# Fitting a nanobody to a ProQ/FinO protein

The target is a ProQ/FinO family protein from Photobacterium. The binding site consists mostly of loops, with some helix, and mixes charged side chains with hydrophobic ones. Every structure and change in binding described here is computed, not observed in an experiment.

Target sequence: MIELEQKSKPLTLNRNNAHKSTGIKPSRSKKLYKPTPVKKHKKLTKAELLARNEKQQRQDNIEKAQVWLCKTFPKVFNKTRLVPLEIGIHKKIAAVHKDQGGSDALGFGWQPLKRALRKWTSRPAYIRLLTEESLFRRSEVGGIAGEVTEEQAAIAKKAVNKLRAKRKKTNNKK

Starting nanobody: QVQLVESGGGLVQVGGSLRLSCVVSGSTISDYGIGWYRQAPGKRREMVADIDDDGTTYYAGSVKGRFTISRDNAKKTSYLQMNNVKPEDTGVYYCRLDSRYGYWGQGTQVTVSS

Computed backbone of the complex, before any changes:
């Protein structure tokens, strides 16, 4: 879960790994190329169709949760003004979700909401923010709710360094 | 390109007053909060006060009732009015623009003498 600062490692940028897998990229074509018949697309089995639909529904629900976060808590989920979040803010967010009628009323449950919070706290800009110790942490209404500790900042600095090393290797592969 | 410059620091006697200014260049401030922090020698930097884009203010317990943070968006400036200063208020005072990237000023020294 999103007790972010207890286990700062879940704040890592690993989920935002730029290359999950590259499909077969159009590499340089061979100059001699036998044409092959165009293969027809395979029909998906019922199980494959169900799995694809479930995956799409999960993604749609995450997007609903992201929109809801920004609308409901504009003091802290603001893309142009980043602030460190209160440790344990997910409990307050979950309470508001329930008070607004929960899954039935809002169209998404706790799992998409938890994933939306994880996506927010995994952004490189947010991780860089946490490298600054003693910054105020903000509650869901924007009030002061603690600070970025020295330990948390040290963990964030390691995560930023790992991200920079990864970007350098990607740029040097040319 | 965004730059924050603190000024107004100096020597002040216990019980006295001092007003710090933080001027921002290279950006407007109307959409952002501004925070004031301080660092005494040998201690970690600590929060002092913060003012949101809508003017809502927040204070550390050690300065509440004595310090007042304000902002003037037209002048791109935040002020920290320090009243009834104490020896523990001595340190370098920094402002921060809490934008997407977070910008810090260079700091201004405040020294409270008895």
């Amino acid at each position: 879960m999103i007790e972010l600062e207890q286990k700062s490692k879940p704040l890592t940028l690993n989920r935002n790994n730029a290359h999950k897998s590259t499909g077969i990229k159009p590499s340089r074509s061979k100059k001699l190329y036998k044409p092959t018949p165009v293969k027809k697309h395979k029909k998906l089995t019922k199980a494959e169709l169900l799995a694809r639909n479930e995956k799409q529904q999960r993604q749609d629900n995450i997007e609903k949760a992201q929109v809801w976060l920004c609308k409901t808590f504009p003091k802290v989920f603001n893309k142009t003004r980043l602030v460190p979040l209160e440790i344990g803010i997910h409990k307050k967010i979950a309470a508001v979700h329930k008070d607004q009628g929960g899954s039935d009323a809002l169209g998404f449950g706790w799992q998409p909401l938890k994933r939306a919070l994880r996506k927010w706290t995994s952004r490189p800009a947010y991780i860089r923010l946490l490298t600054e110790e003693s910054l105020f942490r903000r509650s869901e209404v924007g009030g002061i709710a603690g600070e970025v500790t020295e330990e948390q900042a040290a963990i964030a600095k390691k995560a930023v360094n790992k991200l920079r090393a990864k970007r350098k290797k990607t740029n040097n592969k040319k | 390109q965004v730059q924050l410059v603190e000024s107004g620091g100096g020597l002040v006697q216990v019980g006295g007053s001092l007003r710090l200014s933080c001027v921002v260049s290279g950006s407007t401030i109307s959409d952002y909060g501004i925070g004031w922090y301080r660092q005494a020698p040998g201690k970690r930097r600590e929060m002092v006060a913060d003012i949101d884009d809508d003017g809502t203010t927040y204070y550390a317990g050690s300065v509440k009732g004595r310090f007042t943070i304000s902002r003037d968006n037209a002048k791109k400036t935040s002020y920290l009015q320090m009243n009834n200063v104490k020896p523990e208020d001595t340190g370098v005072y920094y402002c921060r623009l809490d934008s997407r990237y977070g910008y810090w000023g260079q700091g201004t020294q405040v020294t409270v003498s008895s």

Numbering is sequential along each chain, not by an antibody scheme. Initially, aspartates in the binder's CDR2 and CDR3 loops pair with target K75, R81 and R138, while its framework covers target L135 and F136. Each mutant is built from and compared with the best design so far, called the template.

## Around the target's R81 loop

Binder D53, in CDR2, has no lasting contact with the target. Does D53N make the binder less effective?

No, it is predicted to be more effective, and N53 joins the template. The asparagine only grazes target R81, too little to explain the gain.

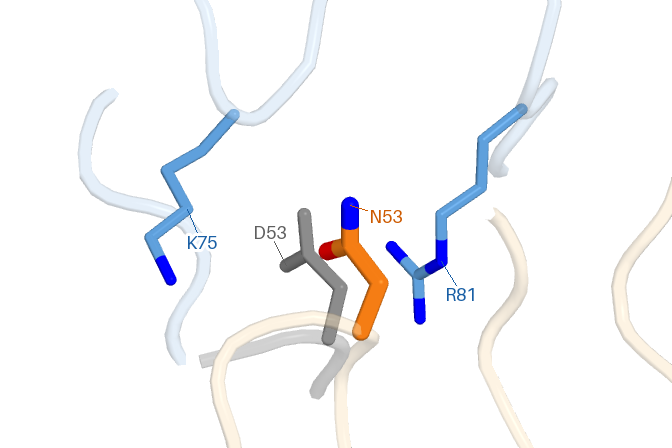
D53N beside target K75 and R81, with the old side chain gray, the new one orange and target residues blue. These views use one predicted model apiece and draw its polar contacts as dashes; the discussion ignores those that don't recur across predictions.

In CDR3, binder D98 forms a salt bridge with target R81. In what direction, if any, does D98M move binding?

Sharply downward, in the prediction, so the template keeps D98. No reliable bound pose emerges, plausibly because this design depends on a charge pair that methionine cannot form.

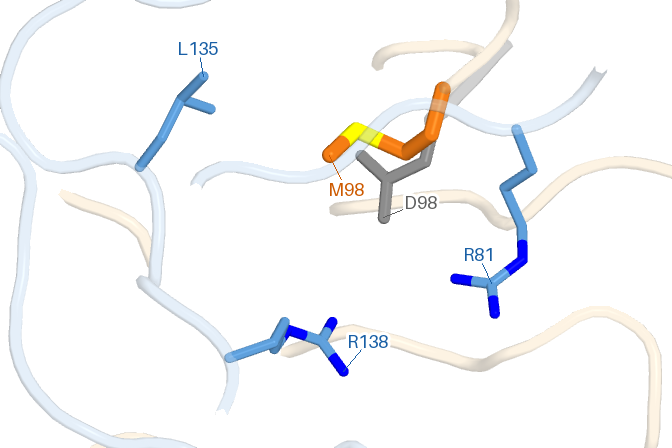
D98M with target R81, L135 and R138.

Binder R100 brushes target K79, T80 and A125. How would you describe the impact of reversing its charge with R100E?

Strongly negative, by the prediction, and the template stands. The mutant cannot be placed with confidence, and the arginine's faint contacts do not reveal why.

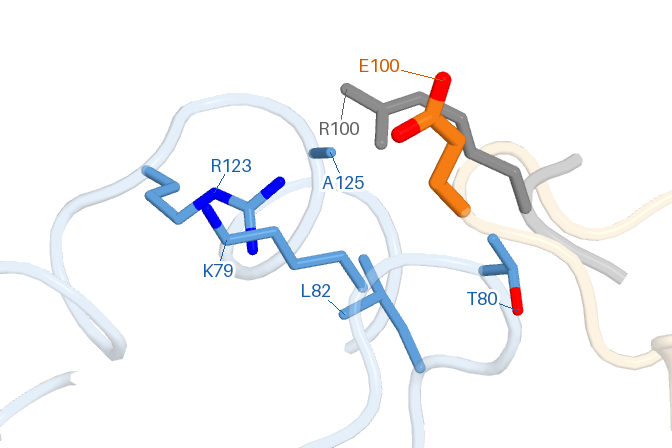
R100E among target K79, T80, R123 and A125.

Binder Y32, in CDR1, rests on target T80, binder T57 has no steady partner, and D98 still pairs with target R81. Suppose we swap in Y32P, T57A and D98M together. Is that an upgrade?

Yes, a predicted upgrade, and all three carry forward. P32 and M98 both pack against target R81. The P32 backbone hydrogen-bonds to that arginine, M98 bonds backbone to backbone with target L82, and A57 remains unengaged. Nearby, binder D52 trades its salt bridges with target R81 and R138 for packing on R81, and binder T56 gains a hydrogen bond to target K75.

Since D98M alone fares badly, its companions apparently allow an arrangement in which packing around the arginine replaces some charge pairing.

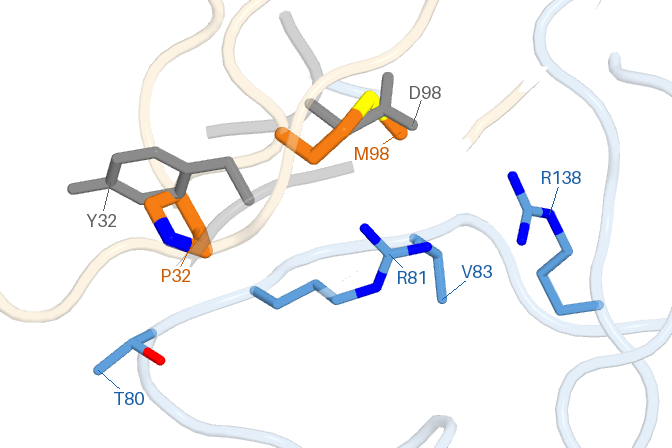
D98M and Y32P with target T80, R81, V83 and R138.

## CDR3 and the target helix

Binder S99 lightly touches target T80 and L82, R100 lies against target A125 near the like-charged R123, and Y101 skims target R128. Claim: the S99T, R100E, Y101D mutant binds better than the template. Agree or disagree?

Agree, it is predicted to bind better and becomes the template. T99 settles on target T80, while D101 still only skims R128. E100 forms a salt bridge with target R123, packs against K79 and A125, and makes a backbone hydrogen bond to R128. Binder G33 gains a backbone bond with target T80, although P32 lets go of target R81 and binder R96 loses its bridge to target E132.

Turning repulsion into attraction probably helps. Yet R100E alone harms the earlier template, so its value seems to depend on its neighbours.

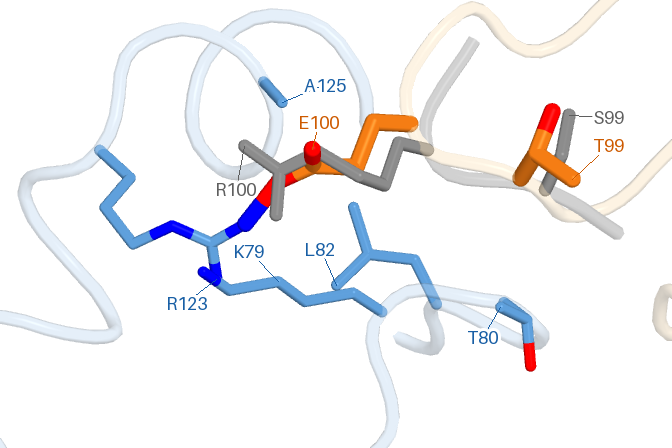
R100E and S99T with target K79, T80, R123 and A125.

## Facing target K75 and E132

Binder D52 pairs with target K75 and leans on R81, T56 hydrogen-bonds to the same lysine, and R96 just reaches target L129. Do D52S, T56V and R96V render the binder less effective?

Yes, far less effective in the model, and they are dropped. There is no trustworthy pose to inspect. Serine lacks the charge and valine the hydroxyl that engage target K75, which may account for the loss.

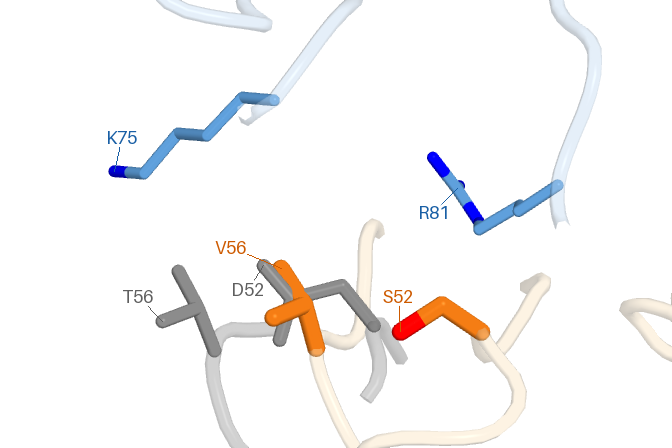
D52S and T56V beside target K75 and R81.

Binder I29 and T99 both sit against target T80, and R96 has only its glancing contact with target L129. Which way, if any, do I29V, R96K and T99I move binding?

Upward, according to the prediction, giving a new template. V29 and I99 keep the packing on T80, and K96 forms a salt bridge with target E132. That recovered pair is a plausible contributor, though no mutant isolates it.

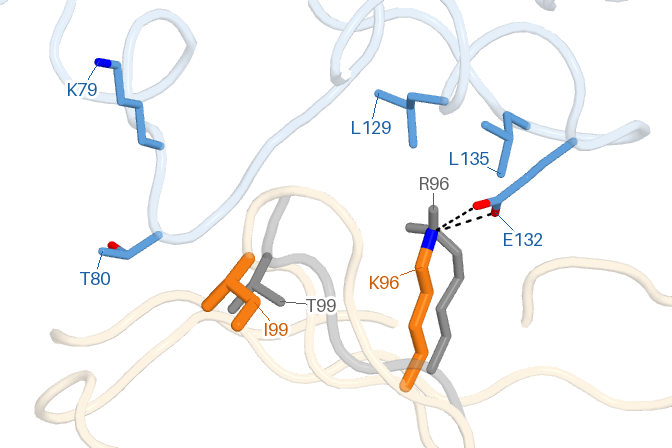
T99I and R96K with target T80, L129 and E132.

## Between target R81 and the glycine pair

Binder G33 shares a backbone hydrogen bond with target T80, I51 grazes target R81, and Y58 lies across target R81, G142 and G143. What impact do you expect from G33R, I51M and Y58P?

The predicted impact is strongly negative, and the template is unchanged. The pose shifts, with M51 making a backbone hydrogen bond to target R81 and P58 meeting target F136, R138 and I144. R33 presses on target R81, close to R138, while binder D50 loses its bridge to R81. Crowded positive charges and the missing aromatic ring may both contribute.

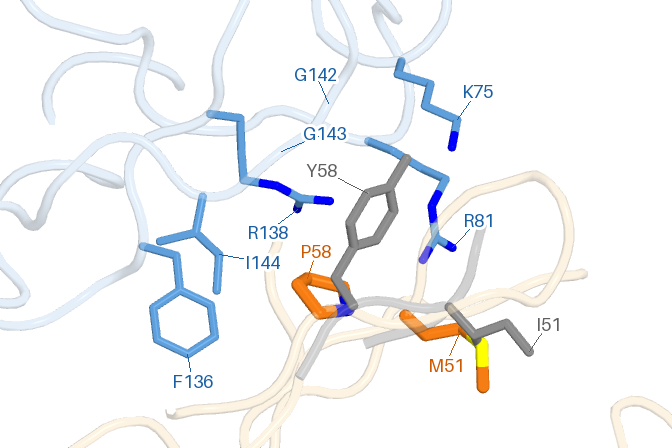
Y58P and I51M with target R81, F136, R138 and I144.

Next to Y58 and its target partners R81, G142 and G143, binder Y59 brushes target I144, while binder K96 pairs with target E132. Would swapping in Y58F, Y59F and K96R be an upgrade?

No, it is a large predicted downgrade and is not kept. Both phenylalanines retain the old contacts, and R96 bridges to E132 while also packing against target L135. The contacts leave this result unexplained.

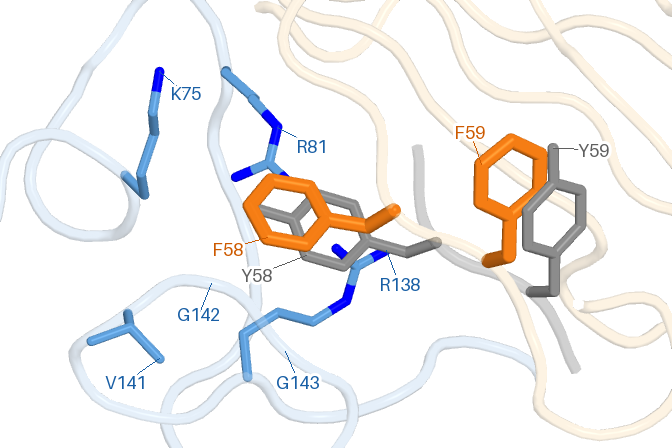
Y58F and Y59F near target R81, G142 and G143.

Binder D52 engages target K75 and R81, Y58 covers R81 and the glycine pair, and D101 now forms a salt bridge with target R128. Claim: the D52W, Y58F, D101Y mutant beats the template. Do you agree?

Disagree, since predicted binding is far worse and no dependable pose appears. The template stays. Two charge pairs become impossible, and a bulky tryptophan may fit poorly beside K75.

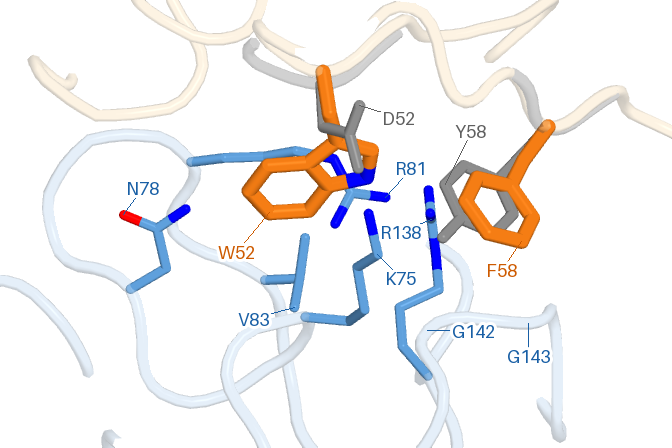
Y58F and D52W laid onto the template's pose, near target K75, R81, G142 and G143.

Binder P32 only skims target T80, while Y58 covers target R81 and the glycines, and D101 pairs with target R128. Do P32I, Y58F and D101Y weaken the binder?

Yes, greatly in the prediction, so they are discarded. The pose is uncertain even with D52 intact. Losing the R128 bridge or proline's restraint on CDR1 could be responsible, and Y58F remains a suspect too.

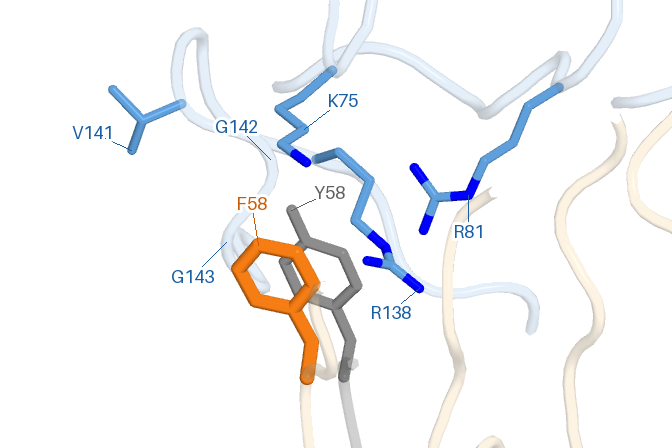
Y58F with target R81, G142 and G143.

## Along the target's basic surface

Binder G33 bonds to the backbone of target T80. E100 holds target K79, R123 and A125, and D101 pairs with target R128. Where do G33K, E100S and D101R take binding?

Far downward, as computed, leaving the template in place. The binder adopts a different pose, where S100 and R101 have no steady partners and K33 lies near the like-charged target R52. Removing two acids and adding two bases probably makes it a poor match for the original site.

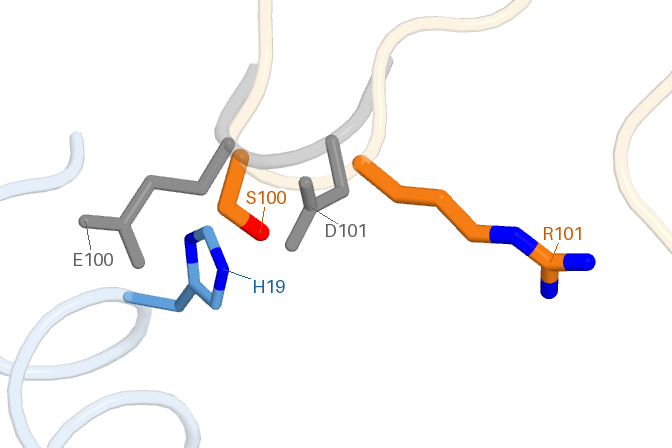
E100S and D101R with target H19, the old binder laid onto the new pose.

Binder K96 pairs with target E132, I99 rests on target T80, and E100 spans target K79, R123 and A125. How would you rate the impact of K96R, I99D and E100D?

Very negative, the model suggests, and none is retained. D100 keeps the R123 bridge and A125 packing and makes a backbone bond to target R128, but loses K79. R96 and D99 make only faint contacts, and binder D101 loses its R128 bridge. Added negative charge seems no substitute for reach and packing.

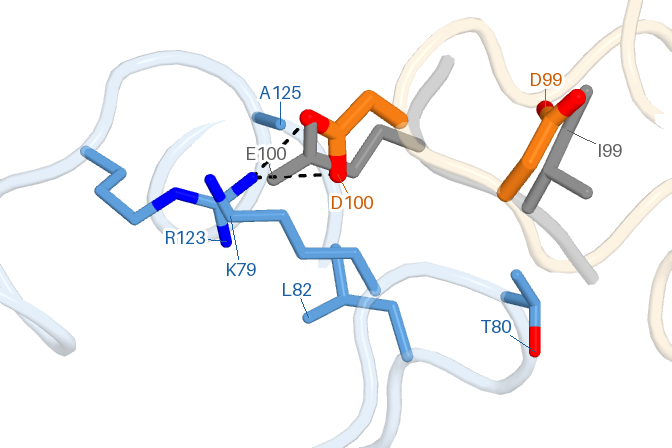
E100D and I99D among target K79, T80, R123 and A125.

Binder T56 hydrogen-bonds to target K75, M98 lies along target R81 and bonds to the L82 backbone, and I99 covers target T80. Suppose T56D, M98D and I99S go in. Is binding upgraded?

No, the prediction is a steep downgrade without a convincing pose, and the template holds. Aspartate suits position 98 in the early designs, but the remodelled interface may rely on nonpolar packing at 98 and 99.

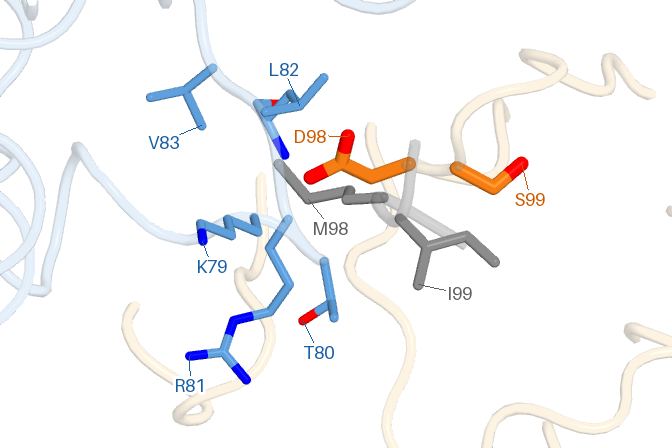
M98D and I99S with target T80, R81 and L82.

Binder D50 bridges to target R81 and R138, D52 engages target K75 and R81, and I99 sits on target T80. Claim: D50E, D52R and I99T make a better binder. Agree or disagree?

Disagree, as it is expected to bind far worse and is set aside. Its placement is unresolved, but binder R52 would plausibly repel target K75 and R81, and the longer E50 might misalign its charge pairs.

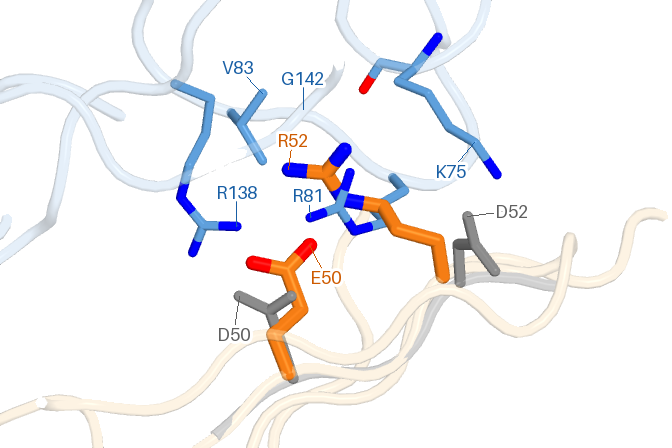
D52R and D50E laid onto the template's pose, beside target K75, R81 and R138.

Binder V29 touches target T80, M98 holds target R81 and L82, and D101 pairs with target R128. Do V29I, M98D and D101Y make binding less effective?

Yes, predicted binding falls a long way, with no credible pose, and the template remains. I29 appears in earlier templates, so the lost methionine packing and R128 bridge are likelier causes.

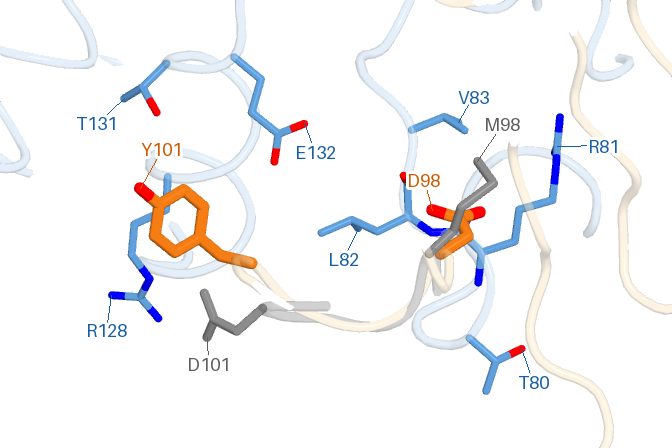
M98D and D101Y laid onto the template's pose, with target R81, L82 and R128.

## What this target wants

The best design carries I29V, Y32P, D53N, T57A, R96K, D98M, S99I, R100E and Y101D. It is predicted to bind far better than the starting nanobody, with a confidently modelled interface.

Its sequence: QVQLVESGGGLVQVGGSLRLSCVVSGSTVSDPGIGWYRQAPGKRREMVADIDNDGTAYYAGSVKGRFTISRDNAKKTSYLQMNNVKPEDTGVYYCKLMIEDGYWGQGTQVTVSS

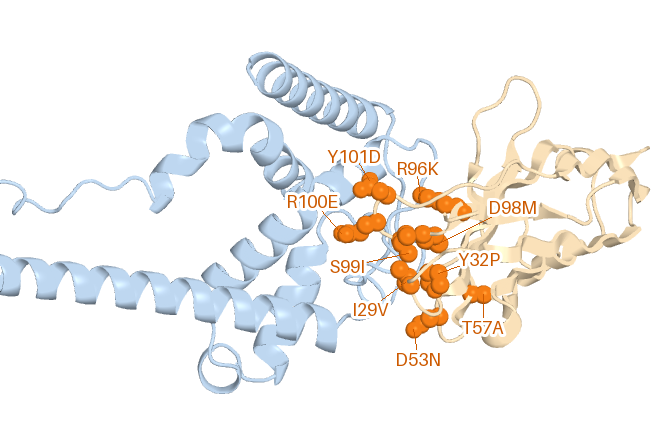
The whole final complex, with the target pale blue, the binder pale orange and side chains that differ from the start as orange spheres.

The predictions favor well-placed acids opposite the target's bases: binder D50 against R81 and R138, D52 and D54 against K75, E100 against R123, and D101 against R128. Binder T56 adds a hydrogen bond to target K75, and binder K96 complements target E132.

They also favor close packing around the target's R81 loop. Nonpolar binder V29 and I99 meet target T80, while M98 and the Y58 ring cover target R81. Backbone hydrogen bonds from binder G33, M98 and E100 secure the same loop, and framework Y37 and M47 cover target L135 and F136.

The predictions disfavor mutants with positive charge at binder positions 33, 52 or 101, small polar residues in place of M98 or I99, or replacements for Y58 or the paired acids. These warnings come from combined mutations, so individual blame is uncertain. Context matters too, since D98M and R100E each lower predicted binding alone, yet both belong to the best design.